Student: The target is CDP-alcohol phosphatidyltransferase.

Target sequence: MRSVLKLELEEARVMIEAAKEASQRVNALESICVVDDGGYVVALERMNGGRITGPEIAIAKAFTAAGHKRSTHLFNQPGGPASPTGEAFGIHVMLPGKFAIFVGGFPVVVNGEVVGGIGISGGNGEQDTAVGTAALAALQEHLGSAYEVLTDADIKK

Starting minibinder: HNPNVTEHDLLTYATQALWDEDEYTLDEGVQILKDAIDEFAEEYDFDYDKALVARGSRDRYKYYNQNGWYDAADAFYKLAEELEQ

Predicted structure:
Amino acid sequence: MRSVLKLELEEARVMIEAAKEASQRVNALESICVVDDGGYVVALERMNGGRITGPEIAIAKAFTAAGHKRSTHLFNQPGGPASPTGEAFGIHVMLPGKFAIFVGGFPVVVNGEVVGGIGISGGNGEQDTAVGTAALAALQEHLGSAYEVLTDADIKK
Amino acid sequence: HNPNVTEHDLLTYATQALWDEDEYTLDEGVQILKDAIDEFAEEYDFDYDKALVARGSRDRYKYYNQNGWYDAADAFYKLAEELEQ
């Protein structure tokens, strides 16, 4: 048995506030979800005017990124495992409503360990990625140099 | 010296250089990382802390190895060892 870092509400709030600020800068109306390493929701917000489907999709993106320890776009990109030719094609129907295979889910990685996930839903792929990147950067700033938060750029593309 | 860059920024730049390559041997992967680090340090006039870069390399090793990205993981592991010598 080992000790692990736990993502808590304060860290989730820091990420969501930065995500909302970045959403405004990129002109997107987002739903933003942070889950812990067990995939349980820590915080969820829908910006005013965001799509009513946004919250459930953001939850699925966060859950998938935390559970599979990787960004969700890696699943359905060309050659990806959930692409039409991939070995895991159809994985998203094995956990219906919980598994997202397209851009907008990012693992929260602190000191090399996945402590949770963040899901961004409501923009296009570029907008949702910019929002997720800003959220992870804000977490790094909040925790300071005693911790290392991997950015989206550190994760396999 | 550019106070707006960190060892984290340097390692992110080096990581991107590694991800831009499709295939490499262990020695090639380590060299890609070293060349990217030297390039970043020169461009920003950045006197980075080797201990922080080694720590960040071990954090990347840990994460990549869990995900089965073994070529990248091994490159960061060897880089950390070299920085700690």
């Amino acid at each position: 048995m080992r000790s692990v870092l736990k993502l808590e509400l304060e860290e989730a709030r820091v990420m969501i506030e930065a995500a909302k600020e970045a959403s405004q800068r990129v002109n997107a109306l987002e739903s933003i979800c942070v889950v812990d390493d067990g995939g349980y929701v820590v915080a969820l917000e829908r910006m005013n005017g965001g799509r009513i489907t946004g919250p459930e999709i953001a939850i699925a993106k966060a859950f998938t990124a935390a559970g599979h320890k990787r960004s969700t776009h890696l699943f359905n990109q060309p050659g990806g495992p959930a692409s039409p030719t991939g070995e895991a094609f159809g994985i998203h129907v094995m956990l219906p409503g919980k598994f997202a295979i397209f851009v907008g889910g990012f693992p929260v990685v602190v000191n090399g360990e996945v402590v949770g996930g963040i899901g961004i839903s409501g923009g296009n792929g570029e907008q949702d990625t910019a929002v997720g990147t800003a959220a992870l950067a804000a977490l790094q700033e909040h925790l300071g140099s005693a911790y290392e938060v991997l950015t989206d750029a550190d994760i396999k593309k | 010296h550019n106070p707006n860059v960190t060892e984290h920024d340097l390692l992110t730049y080096a990581t991107q250089a590694l991800w831009d390559e499709d295939e490499y041997t262990l020695d090639e992967g380590v060299q890609i990382l070293k060349d990217a680090i030297d390039e970043f340090a020169e461009e920003y006039d950045f006197d980075y802390d080797k201990a922080l870069v080694a720590r960040g390399s071990r954090d990347r090793y840990k994460y990549y190895n869990q995900n089965g990205w073994y070529d990248a993981a091994d490159a960061f592991y060897k880089l950390a060892e070299e920085l700690e010598q």

Tutor: All the structures and binding effects here come from computation, not measurement.

Student: The first step changes the binder's glutamine 16 to methionine and lysine 62 to arginine. What happens?

Tutor: The pair comes out far behind in the prediction, with no reliable placement on the target. Gln16, in helix 1, hydrogen-bonds to the backbone of target Ala153, which methionine's side chain cannot do. Lys62, in helix 3, bonds to the backbone of target Asn111 and rests against Gly112 and Glu113. Arginine keeps the charge but has a broader tip. Either change could be responsible.

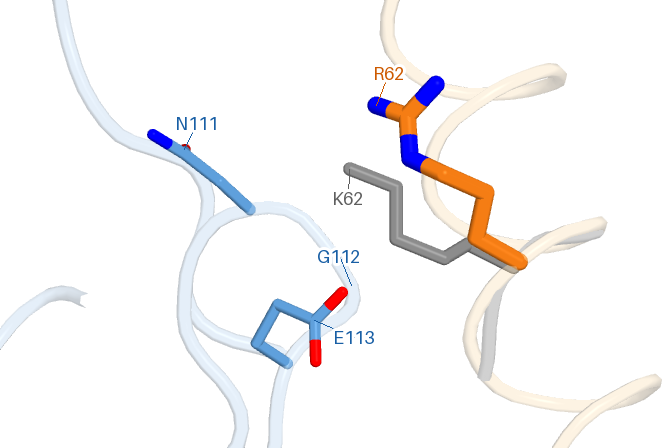
Lysine 62 to arginine, laid onto the parent's pose near target Asn111, Gly112 and Glu113, with the old side chain gray, the new one orange and target residues blue. Dashes in these pictures mark polar contacts in a single prediction; the description keeps to bonds found in a majority of the models.

Student: What about glutamine 16 to glutamate with arginine 55 to valine?

Tutor: That also comes out far behind the parent sequence, with no dependable pose. Arg55, in helix 3, donates a hydrogen bond to the backbone of target Ser145, and valine is short and nonpolar. Glutamate meanwhile brings negative charge toward an acidic target loop. Their effects cannot be separated.

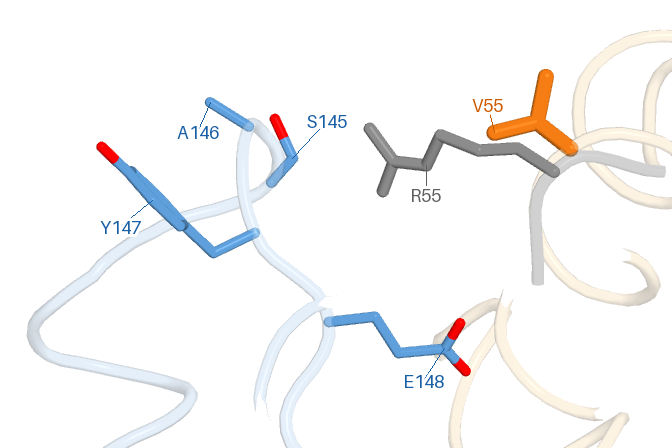
Arginine 55 to valine on the parent's pose, beside target residues Ser145 to Glu148.

Student: And aspartate 59 to glutamine with arginine 60 to tyrosine?

Tutor: The prediction puts it far behind, and its placement is uncertain. In helix 3, Asp59 sits near the like charge of target Glu148, so a neutral residue might offer relief. But Arg60 forms salt bridges with target Glu148 and Asp154, and losing them may outweigh any benefit.

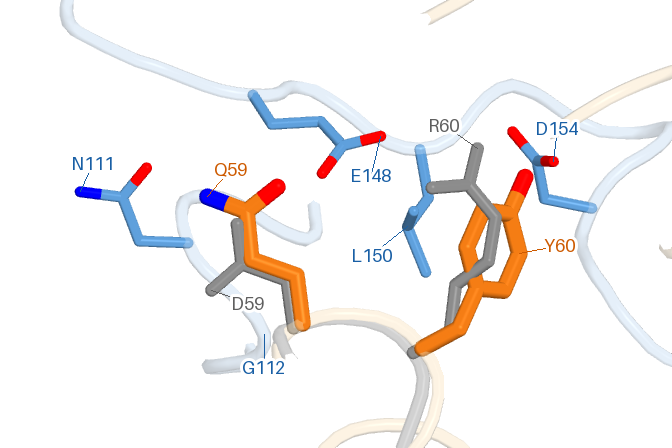
Aspartate 59 to glutamine and arginine 60 to tyrosine on the parent's pose, near target Asn111, Glu148, Leu150 and Asp154.

Student: Next, tryptophan 19 to phenylalanine and aspartate 59 to tyrosine?

Tutor: This comes out ahead in the prediction and becomes the parent sequence. Tyr59 keeps the contact with target Asn111 and lies against Glu148, without aspartate's repulsion. Phe19, in helix 1, still meets target Ile155 but gives up the Lys156 contact and the hydrogen bond to Asp154's backbone. Binder Thr12 and Asn67 lose hydrogen bonds too. Charge relief may explain the gain, though neither change is isolated.

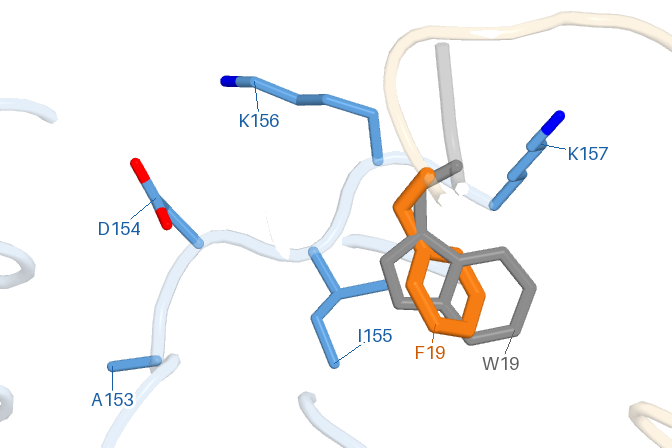
Tryptophan 19 to phenylalanine, with target residues Ala153 to Lys157.

Student: How does alanine 51 to glycine fare?

Tutor: It comes out about level, so the parent sequence stays. Neither residue at this helix 3 position makes lasting contact with the target. Binder Tyr64 gains a contact with target Leu150, to no evident benefit.

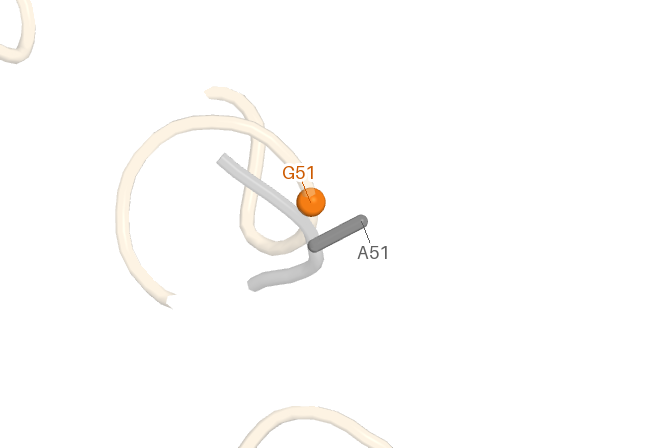
Alanine 51 to glycine, with no target residue close enough to draw.

Student: And tyrosine 63 to glutamate?

Tutor: The variant comes out far behind in the prediction and has no trustworthy pose. Tyr63, in helix 3, nestles against the target's Val109, Gly112, Val114 and Leu150 while hydrogen-bonding to the backbone of Lys69. Glutamate offers a charge in place of the ring, which probably suits that greasy patch poorly.

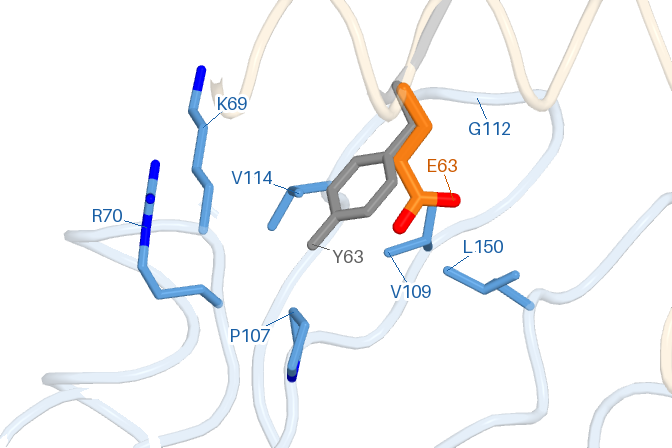
Tyrosine 63 to glutamate on the parent's pose, among target Lys69, Val109, Gly112, Val114 and Leu150.

Student: What does arginine 60 to tryptophan do?

Tutor: It comes out far behind, with no convincing placement. Arg60 pairs with target Glu148 and leans on Leu150. Tryptophan could cover a leucine but cannot form a salt bridge. Together with the earlier tyrosine, this suggests that a bulky ring is no substitute for a flexible, positive side chain.

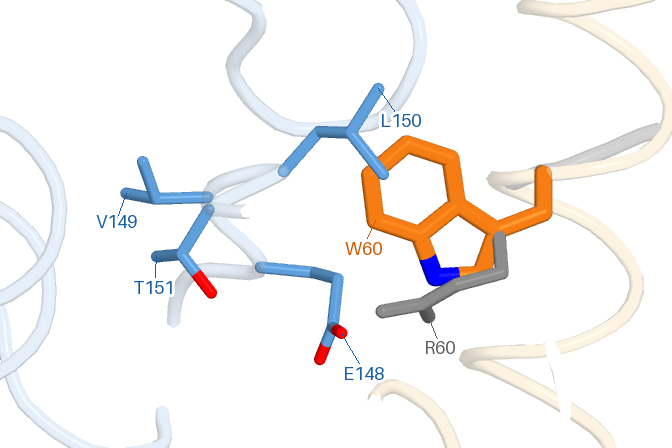
Arginine 60 to tryptophan on the parent's pose, by target residues Glu148 to Thr151.

Student: Suppose we change threonine 15 to isoleucine and tyrosine 63 to leucine.

Tutor: In the prediction they come out far behind, leaving the pose unresolved. Thr15, in helix 1, only grazes target Asp152. Leucine at 63 is hydrophobic but lacks tyrosine's reach and its hydroxyl for the backbone of target Lys69. That seems the likelier cause, although isoleucine may contribute.

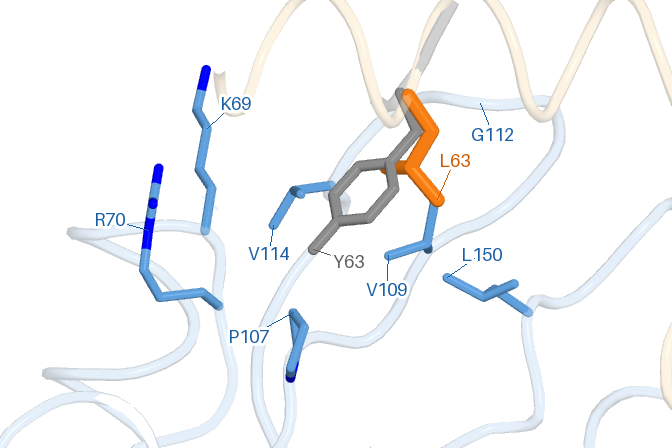
Tyrosine 63 to leucine on the parent's pose, among target Lys69, Val109, Val114 and Leu150.

Student: What about phenylalanine 19 to tryptophan with tyrosine 63 to glutamate?

Tutor: This combination comes out far behind too. The binder adopts a different pose, in which Glu63 forms a salt bridge with target Arg25, away from tyrosine's patch. Trp19 has no lasting contact, whereas Phe19 meets target Ile155. Restoring tryptophan does not rescue the glutamate variant, and a new salt bridge need not mean a better interface.

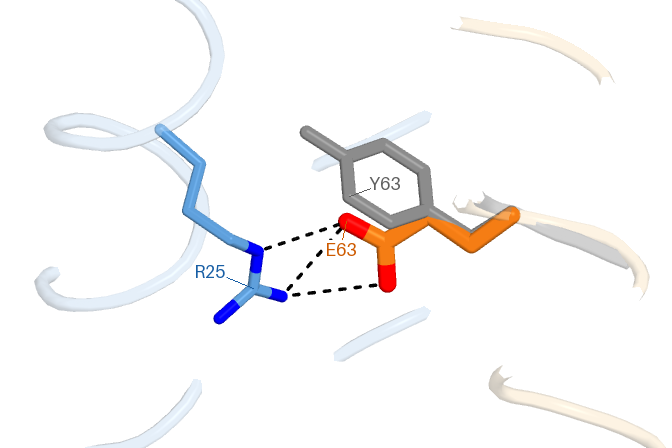
Tyrosine 63 to glutamate near target Arg25, with the old binder laid onto the new pose.

Student: And glycine 56 to asparagine?

Tutor: Asparagine comes out ahead in the prediction and is carried forward. Gly56, in helix 3, only brushes target Glu148. Asn56 fits against that glutamate and hydrogen-bonds to it, while binder Arg55 gains a bond to the backbone of target Ala146. A neutral amide suits an exposed carboxylate, and these added bonds plausibly explain the gain.

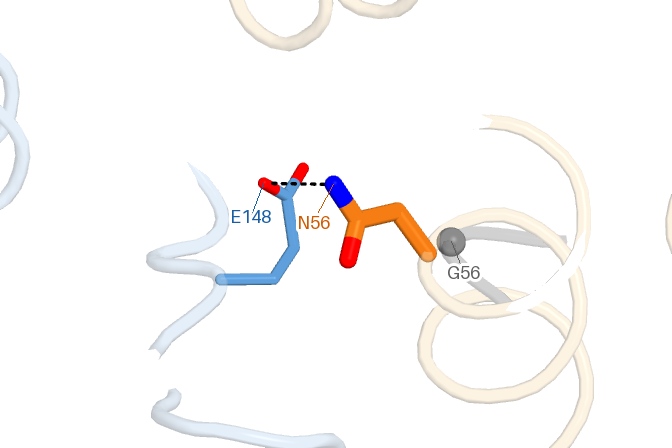
Glycine 56 to asparagine, beside target Glu148.

Student: From there, arginine 55 to isoleucine?

Tutor: It comes out far behind the new parent sequence, with no secure pose. Arg55 now reaches the backbone of both Ser145 and Ala146 on the target. Isoleucine's side chain cannot donate hydrogen bonds, so, like valine, it probably leaves that loop unheld.

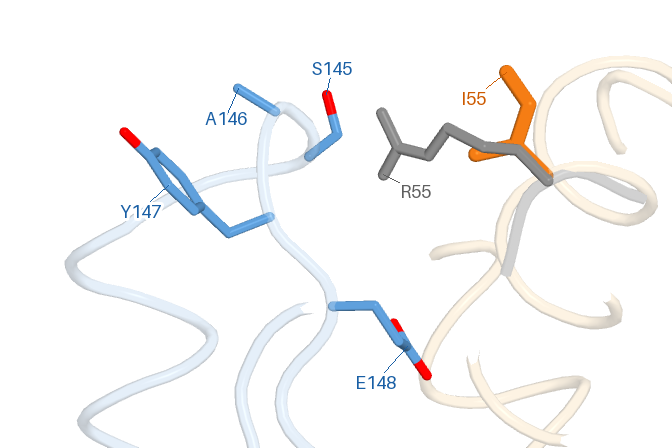
Arginine 55 to isoleucine on the parent's pose, next to target residues Ser145 to Glu148.

Student: How about glutamate 21 to lysine with arginine 60 to glutamate?

Tutor: Far behind is where this comes out, again without a credible pose. Glu21, in a binder loop, has no regular target partner, while Arg60 now bridges to target Glu148 and Asp152. Reversing that charge would turn attraction into repulsion. This is the likely cause, though Lys21 is not tested alone.

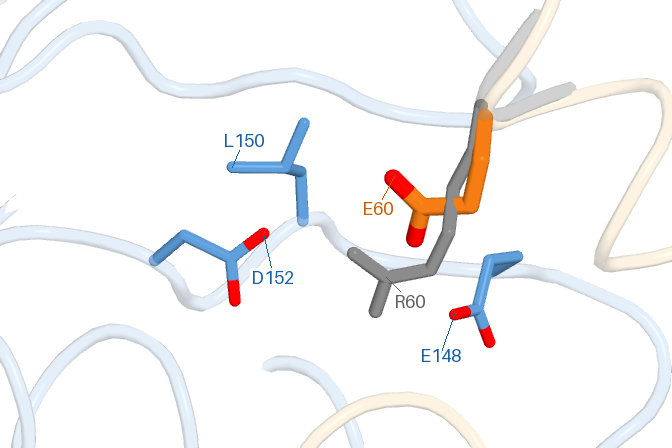
Arginine 60 to glutamate on the parent's pose, near target Glu148, Leu150 and Asp152.

Student: And leucine 52 to alanine?

Tutor: The prediction has it roughly even, and it is not kept. Leu52, in helix 3, just skims target Ser145, and alanine loses that touch. Binder Arg55 also loses its bond to the backbone of target Ala146, so that particular bond appears dispensable.

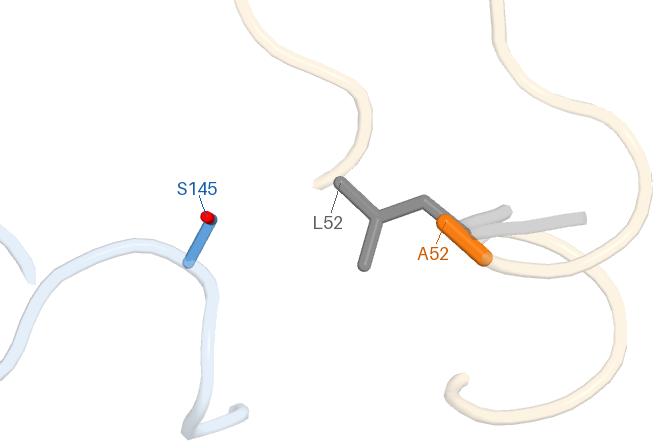
Leucine 52 to alanine, near target Ser145.

Student: What follows from arginine 55 to alanine with tyrosine 64 to glutamine?

Tutor: The design comes out far behind and cannot be placed with confidence. Alanine cannot make Arg55's backbone bonds. Tyr64, in helix 3, has only light contact with target Leu150, Asp152 and Ile155. Losing arginine could be enough, given the isoleucine result, but glutamine may add to the cost.

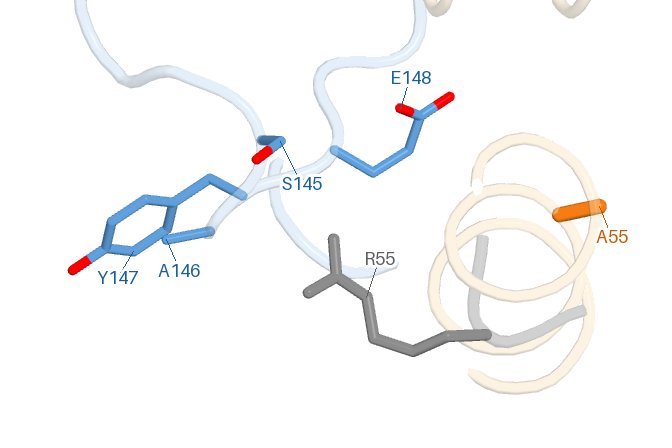
Arginine 55 to alanine on the parent's pose, alongside target residues Ser145 to Glu148.

Student: And arginine 55 to phenylalanine?

Tutor: Phenylalanine comes out far behind in the prediction, with the pose left in doubt. Its ring supplies bulk but no donor for the backbone of target Ser145 or Ala146. Small, branched and aromatic replacements all share that lack, suggesting that arginine's long, charged, hydrogen-bonding side chain is what matters.

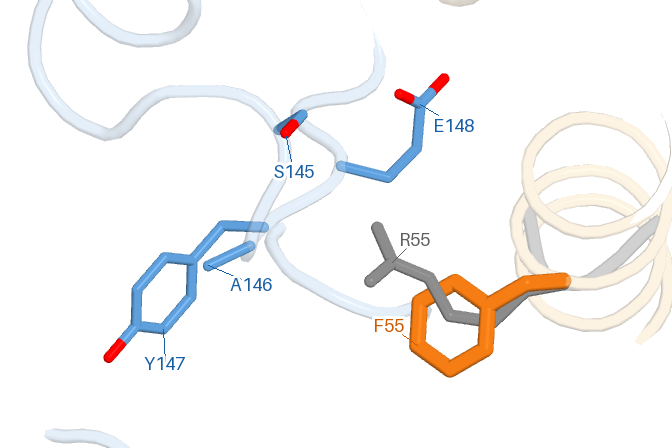
Arginine 55 to phenylalanine on the parent's pose, facing target residues Ser145 to Glu148.

Student: What happens with histidine 8 to glutamate?

Tutor: It comes out far behind. His8, in helix 1, hydrogen-bonds to the target's Gln140, Glu148 and Thr151. With glutamate the pose shifts, and the new side chain merely grazes target Asn124. Losing that network while placing a negative charge by Glu148 probably disfavors the earlier arrangement.

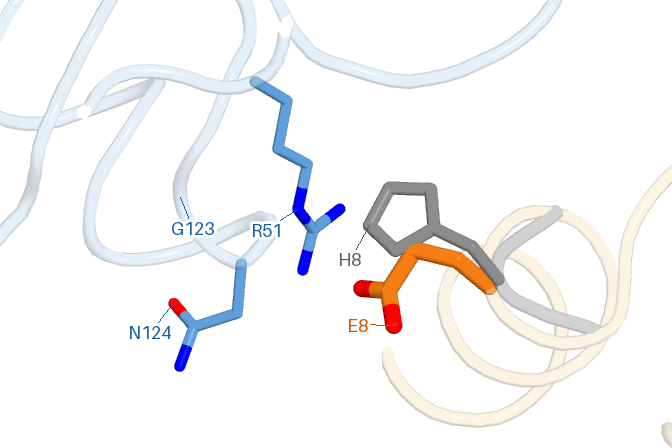
Histidine 8 to glutamate near target Arg51, Gly123 and Asn124, with the old binder laid onto the new pose.

Student: And threonine 12 to valine with glutamine 16 to lysine?

Tutor: These come out ahead in the prediction, and both are kept. In helix 1, Val12 lightly touches target Thr151 and Asp152, as threonine does. Gln16 has no lasting contact in the parent sequence, whereas Lys16 brushes target Asp152 and Asp154. Positive charge may suit those aspartates, but binder Arg60 loses its salt bridge to target Glu148. The contacts do not clearly explain the gain, and neither change can be credited alone.

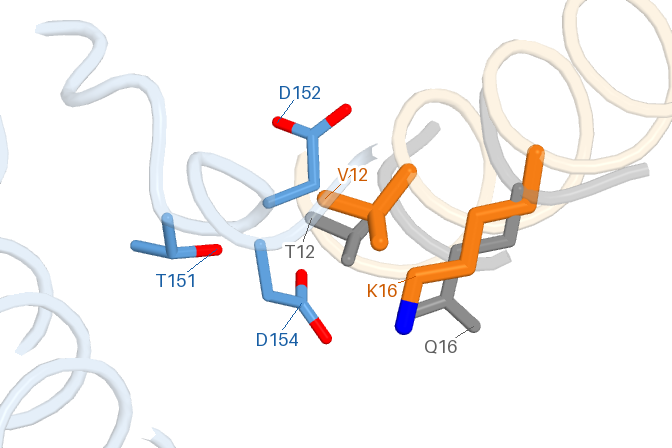
Threonine 12 to valine and glutamine 16 to lysine, by target Thr151, Asp152 and Asp154.

Student: Which design is best overall?

Tutor: This last one, which carries Val12, Lys16, Phe19, Asn56 and Tyr59. It comes out far ahead of the start, and its interface is predicted with confidence.

Final sequence: HNPNVTEHDLLVYATKALFDEDEYTLDEGVQILKDAIDEFAEEYDFDYDKALVARNSRYRYKYYNQNGWYDAADAFYKLAEELEQ

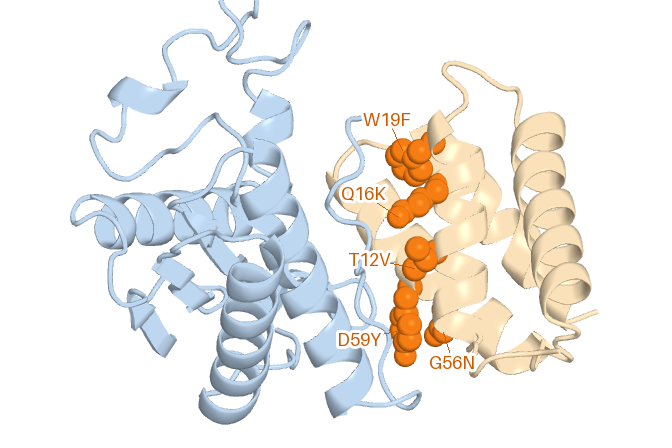
The final complex, with the target pale blue, the binder pale orange and side chains that differ from the start as orange spheres.

Student: So what does this target want from a binder?

Tutor: The predictions favor hydrogen-bond donors and positive charge along the target's acidic loop. That means binder His8 meeting Gln140, Glu148 and Thr151, Arg55 reaching the backbone of Ser145 and Ala146, Asn56 bonding to Glu148, and Arg60 pairing with Asp152 beside Leu150. They also favor tyrosine at 63, with its ring on the target's Val109, Val114 and Leu150 patch and a hydrogen bond to Lys69's backbone.

Tyr59 with Phe19, and Val12 with Lys16, are supported only as pairs. Other modelled contacts are not tested individually: binder Lys62 pairs with target Glu113, binder Asp22 with target Lys157, and binder Trp69 lies against target Arg70, Leu74 and Lys157. Positions 51 and 52 tolerate the smaller residues tried.

The predictions argue against acidic residues facing the acidic loop or the hydrophobic patch, nonpolar replacements for Arg55, aromatic replacements for Arg60, and giving up Tyr63.